A minibinder against a putative gamma-glutamylcyclotransferase

The starting design is a 91-residue minibinder that rests mainly its third helix against a putative gamma-glutamylcyclotransferase from a Gammaproteobacteria bacterium. Every structure and outcome here is a computed prediction, and none has been tested in the lab.

Target sequence: MNLFVFGTLMVPRVMHAVCGFAAVAEPAVLDGHRRRRVRGEVYPGIVVSHGDRVDGMLYRGVTDRQLARLDVFEGEMYCRSVVEVDAGSSRVKAYVYLMAPEFIDALSDDDWSLDVFVTEGLAGFLAAYPGFDCTAAGHD

Starting design: MILRVRFIRKVSEEDKVRIRDRLLRIALIMDPEDSEEVVRKILENLEDADEGSEFDIDVGDDEEIFRRQKFIFSRNLRRYMEFRRVDEEEQ

Folding the sequences together gives this model.
Amino acid sequence: MNLFVFGTLMVPRVMHAVCGFAAVAEPAVLDGHRRRRVRGEVYPGIVVSHGDRVDGMLYRGVTDRQLARLDVFEGEMYCRSVVEVDAGSSRVKAYVYLMAPEFIDALSDDDWSLDVFVTEGLAGFLAAYPGFDCTAAGHD
Amino acid sequence: MILRVRFIRKVSEEDKVRIRDRLLRIALIMDPEDSEEVVRKILENLEDADEGSEFDIDVGDDEEIFRRQKFIFSRNLRRYMEFRRVDEEEQ
């Protein structure tokens, strides 16, 4: 299964902490959507926005067990949906965690930047979330 | 360490079904050591829940377990309840 990521899961340490995933991600683009920072948080959400696009990463070969962990990690603020993304020479279907409708008002007007997250938010994010235990993460 | 849970809205019978489903999904992917006590306490307090009701969960002394519990349960039950660490002076 393909997963398009646009926020904290673009950081390999975060993806590994959630589901032990070690496969190489490739650059991808999701058209018709806009990424914004969640108000008061270091992480983003995306919503449909005609004419906009989101630069992110594509993970291939995500298992059902890994998706179950990702669903719990993402929680109620996001819904897993199916979209098409541009991955270099092809368009492919992928799962994506879109902002759930009842939480759209939690998005700020601020853009979210991976560079800012890595330099200013990542350490605090990982301190607040140390990942699932190594038994769950290390066996896949 | 004490994890305080506060219901932020009235919990309908339909909401209880959704909460129980979310708790099951957490329990299926978290180790029992991390999840069982929190799940049990939420279920015990769910039947009489009303907006503003609070209860405390004694989750032991492991900081890493506490942070994982707070993070995961907060993100999955945000519609219904808030989770916070209780400082010593509040005891």
């Amino acid at each position: 299964m393909n997963l398009f990521v646009f926020g904290t899961l673009m950081v390999p340490r975060v993806m590994h902490a959630v589901c032990g995933f070690a496969a190489v991600a490739e650059p991808a683009v999701l058209d018709g959507h806009r990424r914004r920072r969640v108000r008061g948080e270091v992480y983003p959400g995306i919503v449909v926005s005609h004419g906009d696009r989101v630069d992110g990463m594509l993970y291939r070969g995500v298992t059902d067990r890994q998706l179950a962990r990702l669903d719990v990690f993402e929680g109620e603020m996001y819904c897993r949906s199916v979209v098409e993304v541009d991955a270099g020479s092809s368009r492919v279907k992928a799962y994506v965690y879109l902002m759930a409708p009842e939480f759209i008002d939690a998005l700020s007007d601020d853009d979210w930047s991976l560079d800012v997250f890595v330099t200013e938010g990542l350490a605090g994010f990982l301190a607040a979330y140390p990942g699932f235990d190594c038994t769950a993460a290390g066996h896949d | 360490m004490i994890l305080r849970v506060r219901f932020i809205r009235k919990v309908s019978e339909e909401d209880k079904v959704r909460i129980r489903d979310r708790l099951l999904r957490i329990a299926l992917i978290m180790d029992p050591e991390d999840s069982e006590e929190v799940v049990r306490k939420i279920l015990e307090n769910l039947e009489d829940a009303d907006e503003g009701s609070e209860f405390d969960i004694d989750v032991g002394d492991d900081e890493e377990i506490f942070r994982r519990q707070k993070f995961i349960f907060s993100r999955n039950l945000r519609r219904y309840m808030e989770f916070r660490r209780v400082d010593e002076e509040e005891q």

The binder's Phe71 and Ile72, helped by Ile29 from its first helix, cover a greasy patch formed by the target's Val72, Phe73, Phe125, Tyr129 and Phe132. Binder residues Arg75 and Asn76 hydrogen-bond to the target's backbone, and the loop that follows runs past the target's Glu76, Met77, Glu102 and Phe103. Each candidate carries mutations in the binder and is compared with the reference, the best design so far.

The first candidate is R25I. Of the two, the reference is predicted to be by far the better binder. Arginine and isoleucine both only graze the target's Val72, so the contacts at this first-helix position don't explain the drop. The effect may be indirect: the binder's Arg67 loses its hydrogen bond to the target's Ala127, and its Arg75 trades a salt bridge with the target's Glu74 for a backbone hydrogen bond.

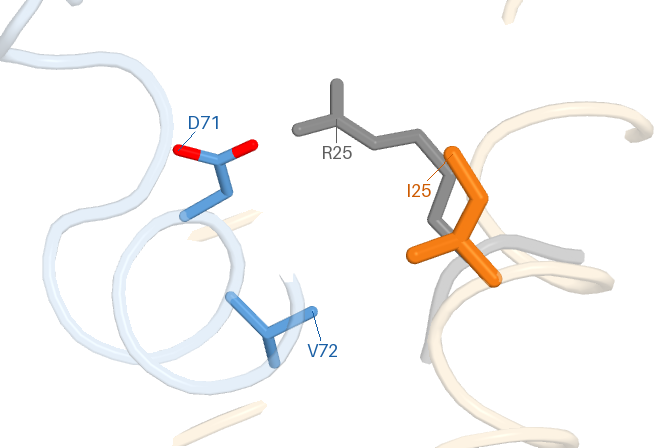
R25I near the target's Asp71 and Val72, with the old side chain in gray, the new one in orange and target residues in blue. Only one of the repeated predictions is pictured each time, with dashes for its possible hydrogen bonds; the text follows the consensus of the predictions, so the two can differ.

Predicted binding with R79V worsens. In the loop after the third helix, the binder's Arg79 forms salt bridges with the target's Glu76 and Glu102 and leans against its Phe103. Valine keeps the backbone hydrogen bond to Glu76 and still touches Phe103, but it is short and uncharged, and losing the salt bridges is the likely cost.

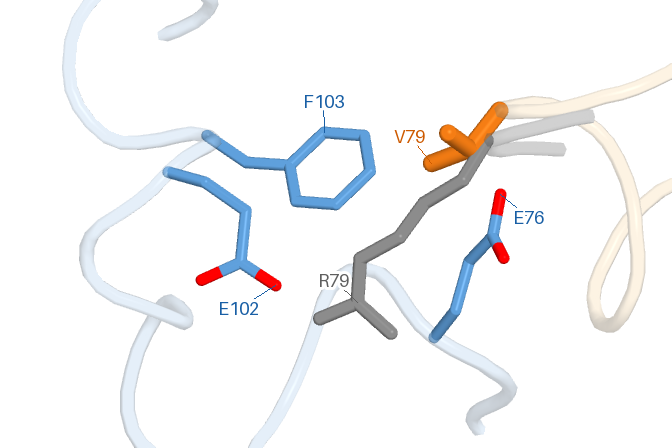
R79V with the target's Glu76, Glu102 and Phe103.

Our calculations indicate that R79K is about neutral toward complex formation. Lysine still lies against the target's Glu76 and Phe103 and keeps the salt bridge to Glu102, though not the one to Glu76. A long, positive side chain seems to be enough here. The reference keeps its arginine.

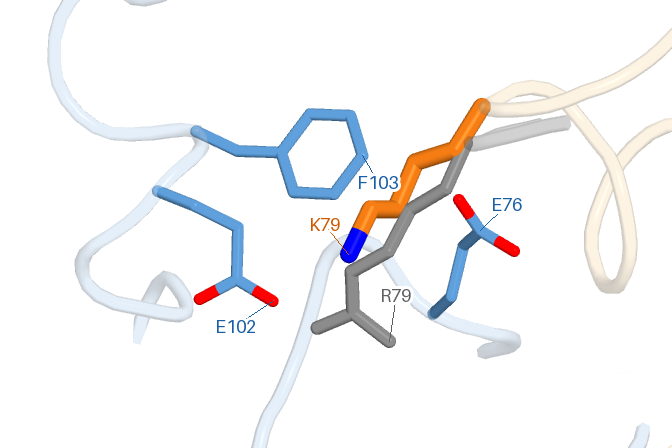
R79K with the target's Glu76, Glu102 and Phe103.

Between the reference and I29D/F71R/N76A, the predictions strongly favor the reference. The variant cannot be placed reliably on the target. It puts charges where the binder's Ile29 and Phe71 met the greasy patch, and removes the side chain that hydrogen-bonded to the backbone of the target's Val72. Any of these could be responsible.

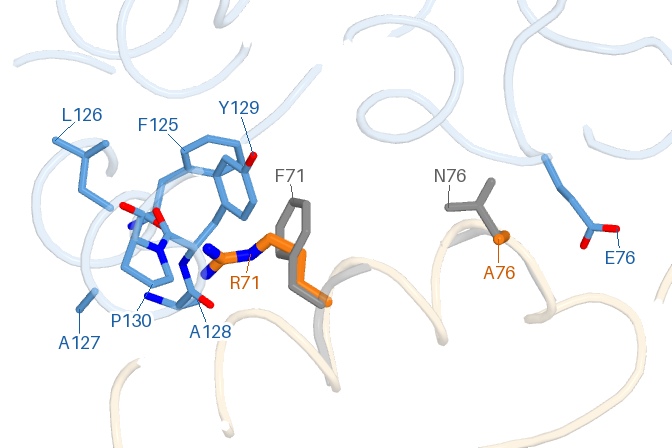
F71R and N76A, overlaid on the reference pose, with the target's Glu76 and its stretch from Phe125 to Pro130.

With R78A, modelled binding weakens. The binder's Arg78, another loop residue, lies across the target's Met77 and Phe103. Alanine keeps the backbone hydrogen bond to the target's Glu76 but reaches neither nonpolar side chain, which suggests that covering them matters.

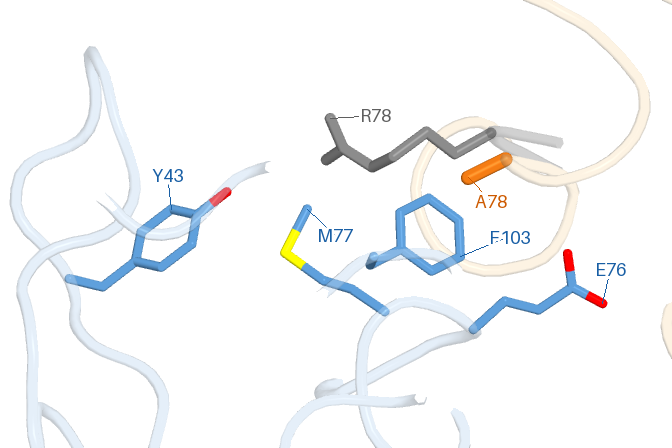
R78A with the target's Tyr43, Glu76, Met77 and Phe103.

The calculations indicate that I26K/R67E/R79A strongly disfavors complex formation. No dependable binding position emerges. Alanine cannot make the salt bridges of the binder's Arg79, glutamate reverses the charge of a residue that bonded to the backbone of the target's Ala127, and lysine brings a charge near the target's Val72. Their shares can't be separated.

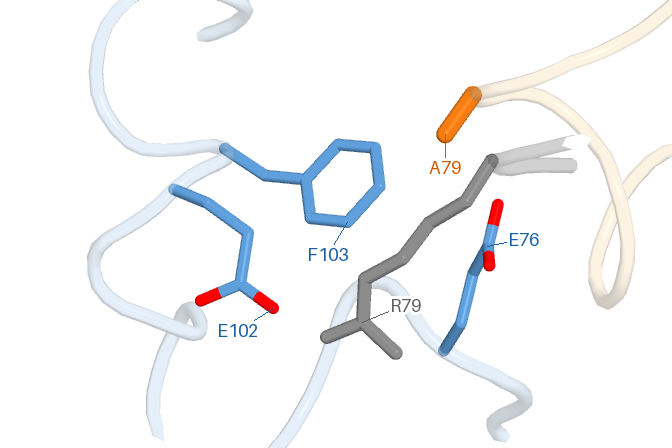
R79A with the target's Glu76, Glu102 and Phe103.

Of the reference and R78L, the better predicted binder is the variant. Leucine covers the target's Met77 and Phe103 as arginine did and keeps the backbone bond to its Glu76, while the binder's Arg22 gains a salt bridge to that glutamate. Taken with the alanine result, this suggests that position 78 needs nonpolar bulk and can do without charge. R78L is carried forward in the new reference.

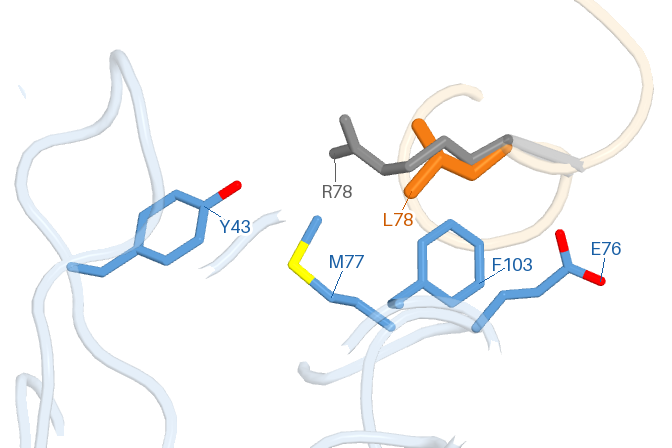
R78L with the target's Tyr43, Glu76, Met77 and Phe103.

Predicted binding with I29M/D31L/R79N falls sharply. Methionine touches the same target residues as isoleucine, and leucine replaces an aspartate that sat close to the target's like-charged Asp133. Asparagine hydrogen-bonds to the target's Glu76 but gives up the salt bridges and the contact with Phe103. That fits the R79V result, though it isn't isolated here.

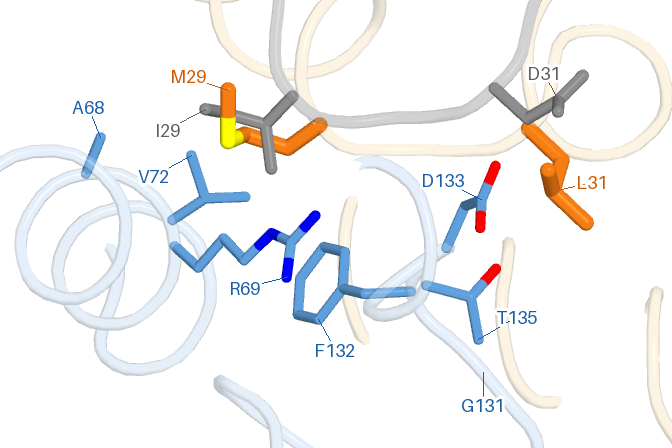
I29M and D31L with the target's Ala68, Arg69, Val72, Phe132 and Asp133.

By our calculations, M30L/L77F/R79I disfavors the complex. Leucine at 30 still meets the target's Phe132, and phenylalanine at 77 only brushes its Glu76, as leucine did. Isoleucine at 79 makes no salt bridges, and the binder's Arg22 also lets go of Glu76. Weaker charge pairing is a plausible cause.

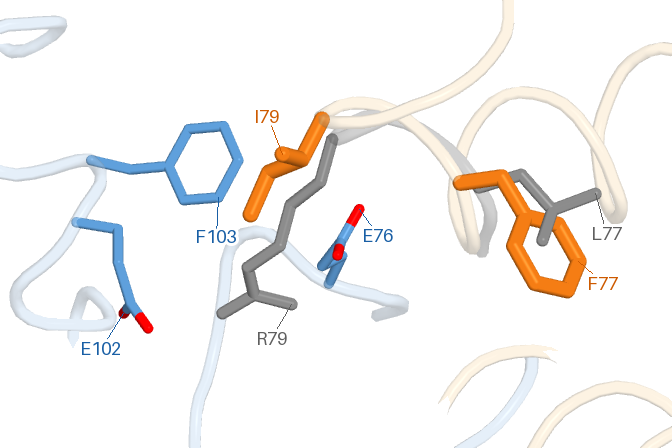
R79I and L77F with the target's Glu76, Glu102 and Phe103.

Set against R22H/R68I/L77W, the reference is predicted to bind far better. The variant's position on the target is uncertain. It removes the arginine at 22 that paired with the target's Glu76 and the one at 68 that bonded to the backbone of its Gly131, and adds a bulky ring to the binder's loop. No single mutation can be blamed.

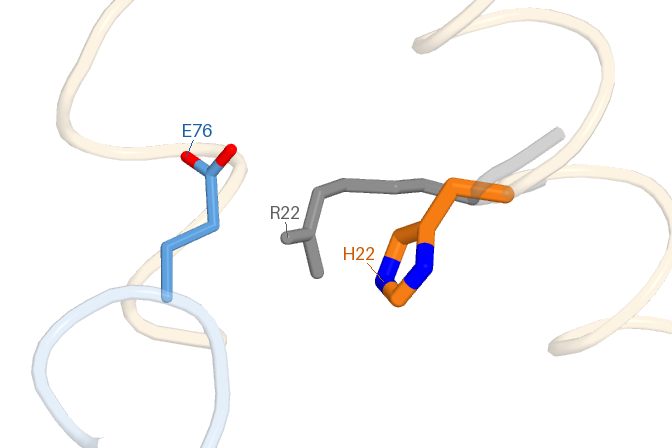
R22H, overlaid on the reference pose, with the target's Glu76.

Modelled binding with L77V drops steeply. The binder's Leu77 hardly meets the target, only skimming Glu76, yet with valine there the complex has no trustworthy arrangement. Target contacts don't account for this. Perhaps the leucine supports the binder's own shape where the third helix turns into the loop.

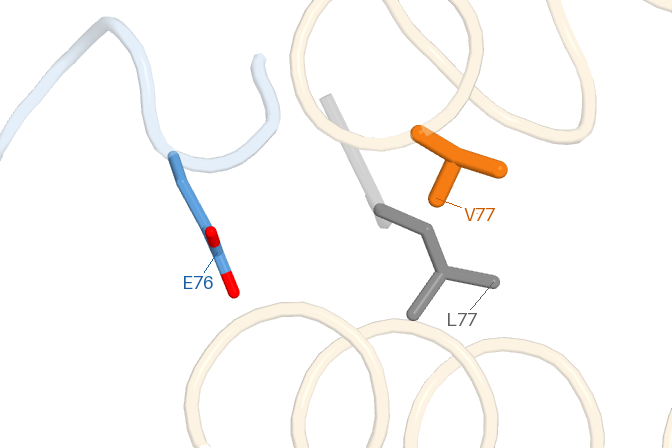
L77V beside the target's Glu76.

The calculations show L77I disfavoring complex formation. Isoleucine skims the target's Glu76 just as leucine does, but the binder's Arg22 loses its hold on that residue. Isoleucine has the same atoms as leucine and branches nearer the backbone, so shape, and not just greasiness, seems to count here.

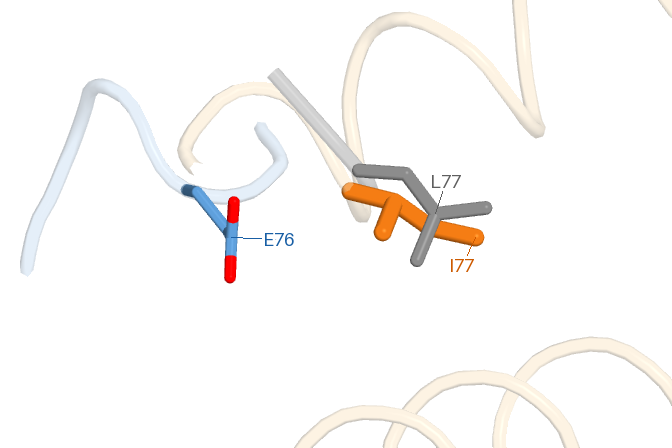
L77I beside the target's Glu76.

Comparing R67Y/L77Y/Y80K with the reference, the predicted advantage lies heavily with the reference. Tyrosine at 67 only glances off the target's Pro130, where arginine rested, tyrosine at 77 adds no real contact, and lysine at 80 makes no lasting one. The binder's Arg79, though unchanged, loses its salt bridges, possibly because mutations nearby disturb the loop.

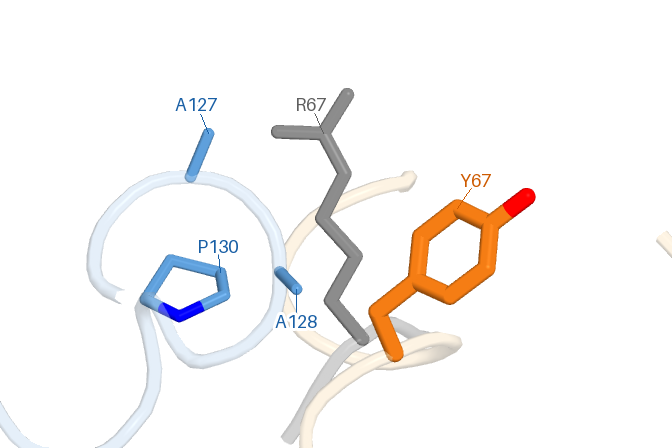
R67Y with the target's Ala127, Ala128 and Pro130.

With I29Q/R75T/L78R, expected binding is much weaker. Polar glutamine at 29 loses the target's Phe132, and threonine at 75 lacks arginine's hydrogen bond to the backbone of the target's Phe73. L78R undoes the earlier gain, and the binder's Phe71 slips off the target's Phe125. The losses are too widespread to pin on one mutation.

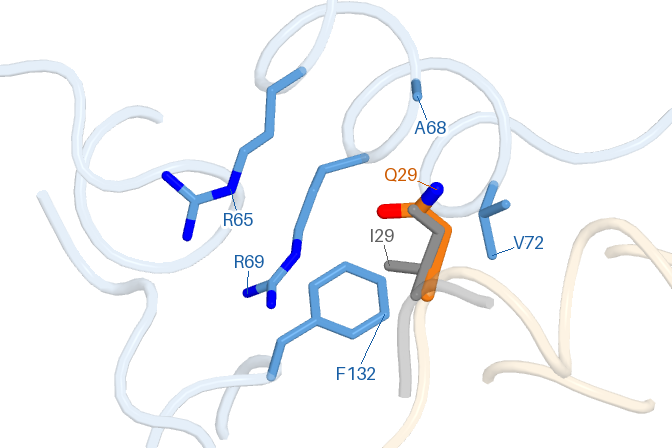
I29Q with the target's Ala68, Arg69, Val72 and Phe132.

Our calculations suggest that M30W/R67Q/F71Y strongly disfavors the complex. Tryptophan at 30 and glutamine at 67 lose touch with the target's Phe132 and Pro130, respectively. Tyrosine at 71 gains a hydrogen bond to the backbone of the target's Phe73 but leaves its Phe125. The new bond apparently doesn't make up for the lost packing.

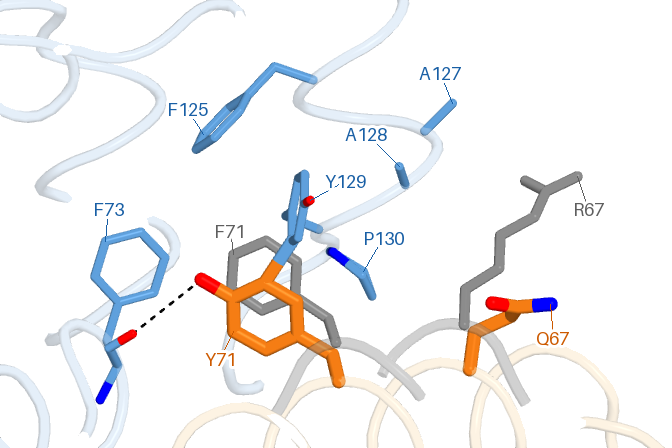
F71Y and R67Q with the target's Phe73, Phe125, Tyr129 and Pro130.

Between the reference and I29V/D31P/Y80V, the stronger predicted binder is the variant. Valine at 29 keeps isoleucine's contacts with the target's Ala68, Arg69, Val72 and Phe132. Proline removes the negative charge near the target's Asp133, and neither it nor valine at 80 makes steady contact. The binder's Arg18 takes over from Arg22 in forming a salt bridge with the target's Glu76. Less repulsion may help, but the credit belongs to the set, and all three mutations are kept.

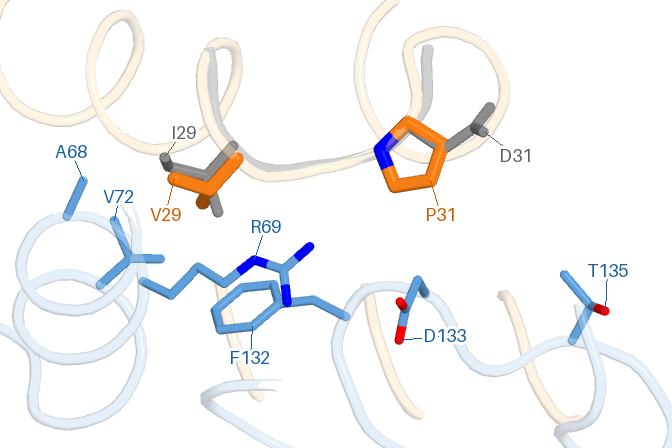
I29V and D31P with the target's Ala68, Arg69, Val72, Phe132 and Asp133.

The best design overall therefore combines I29V/D31P/R78L/Y80V. It is predicted to bind far better than the starting design, with a confidently modelled interface.

Final design: MILRVRFIRKVSEEDKVRIRDRLLRIALVMPPEDSEEVVRKILENLEDADEGSEFDIDVGDDEEIFRRQKFIFSRNLLRVMEFRRVDEEEQ

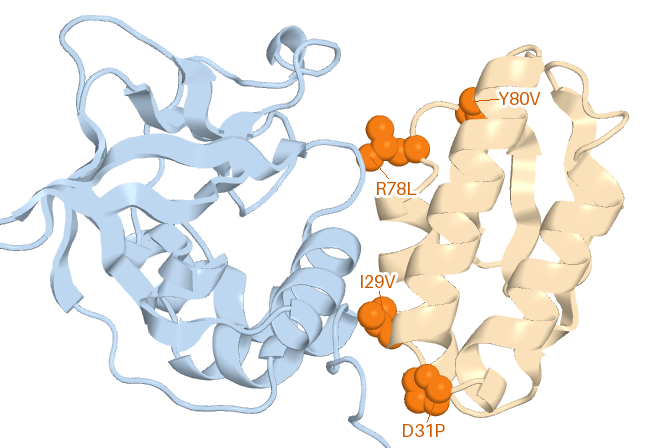
The final complex, with the target in pale blue, the binder in pale orange and the side chains that differ from the start as orange spheres.

For this target, the predictions favor nonpolar side chains at binder positions 29, 30, 71 and 72, covering the patch around the target's Val72, Phe73, Tyr129 and Phe132, though these positions were changed only in combination or not at all. The best design also keeps Arg68, Arg75 and Asn76, which bond to the target's backbone. The clearest preferences are in the binder's loop: leucine at 78 over the target's Met77 and Phe103, and arginine or lysine at 79 facing its Glu76 and Glu102.

The predictions argue against shrinking position 78 to alanine or removing the charge at 79, and more tentatively against polar groups on the greasy patch or an acid near the target's Asp133. They also favor leaving the binder's Arg25 and Leu77 alone, little as these touch the target.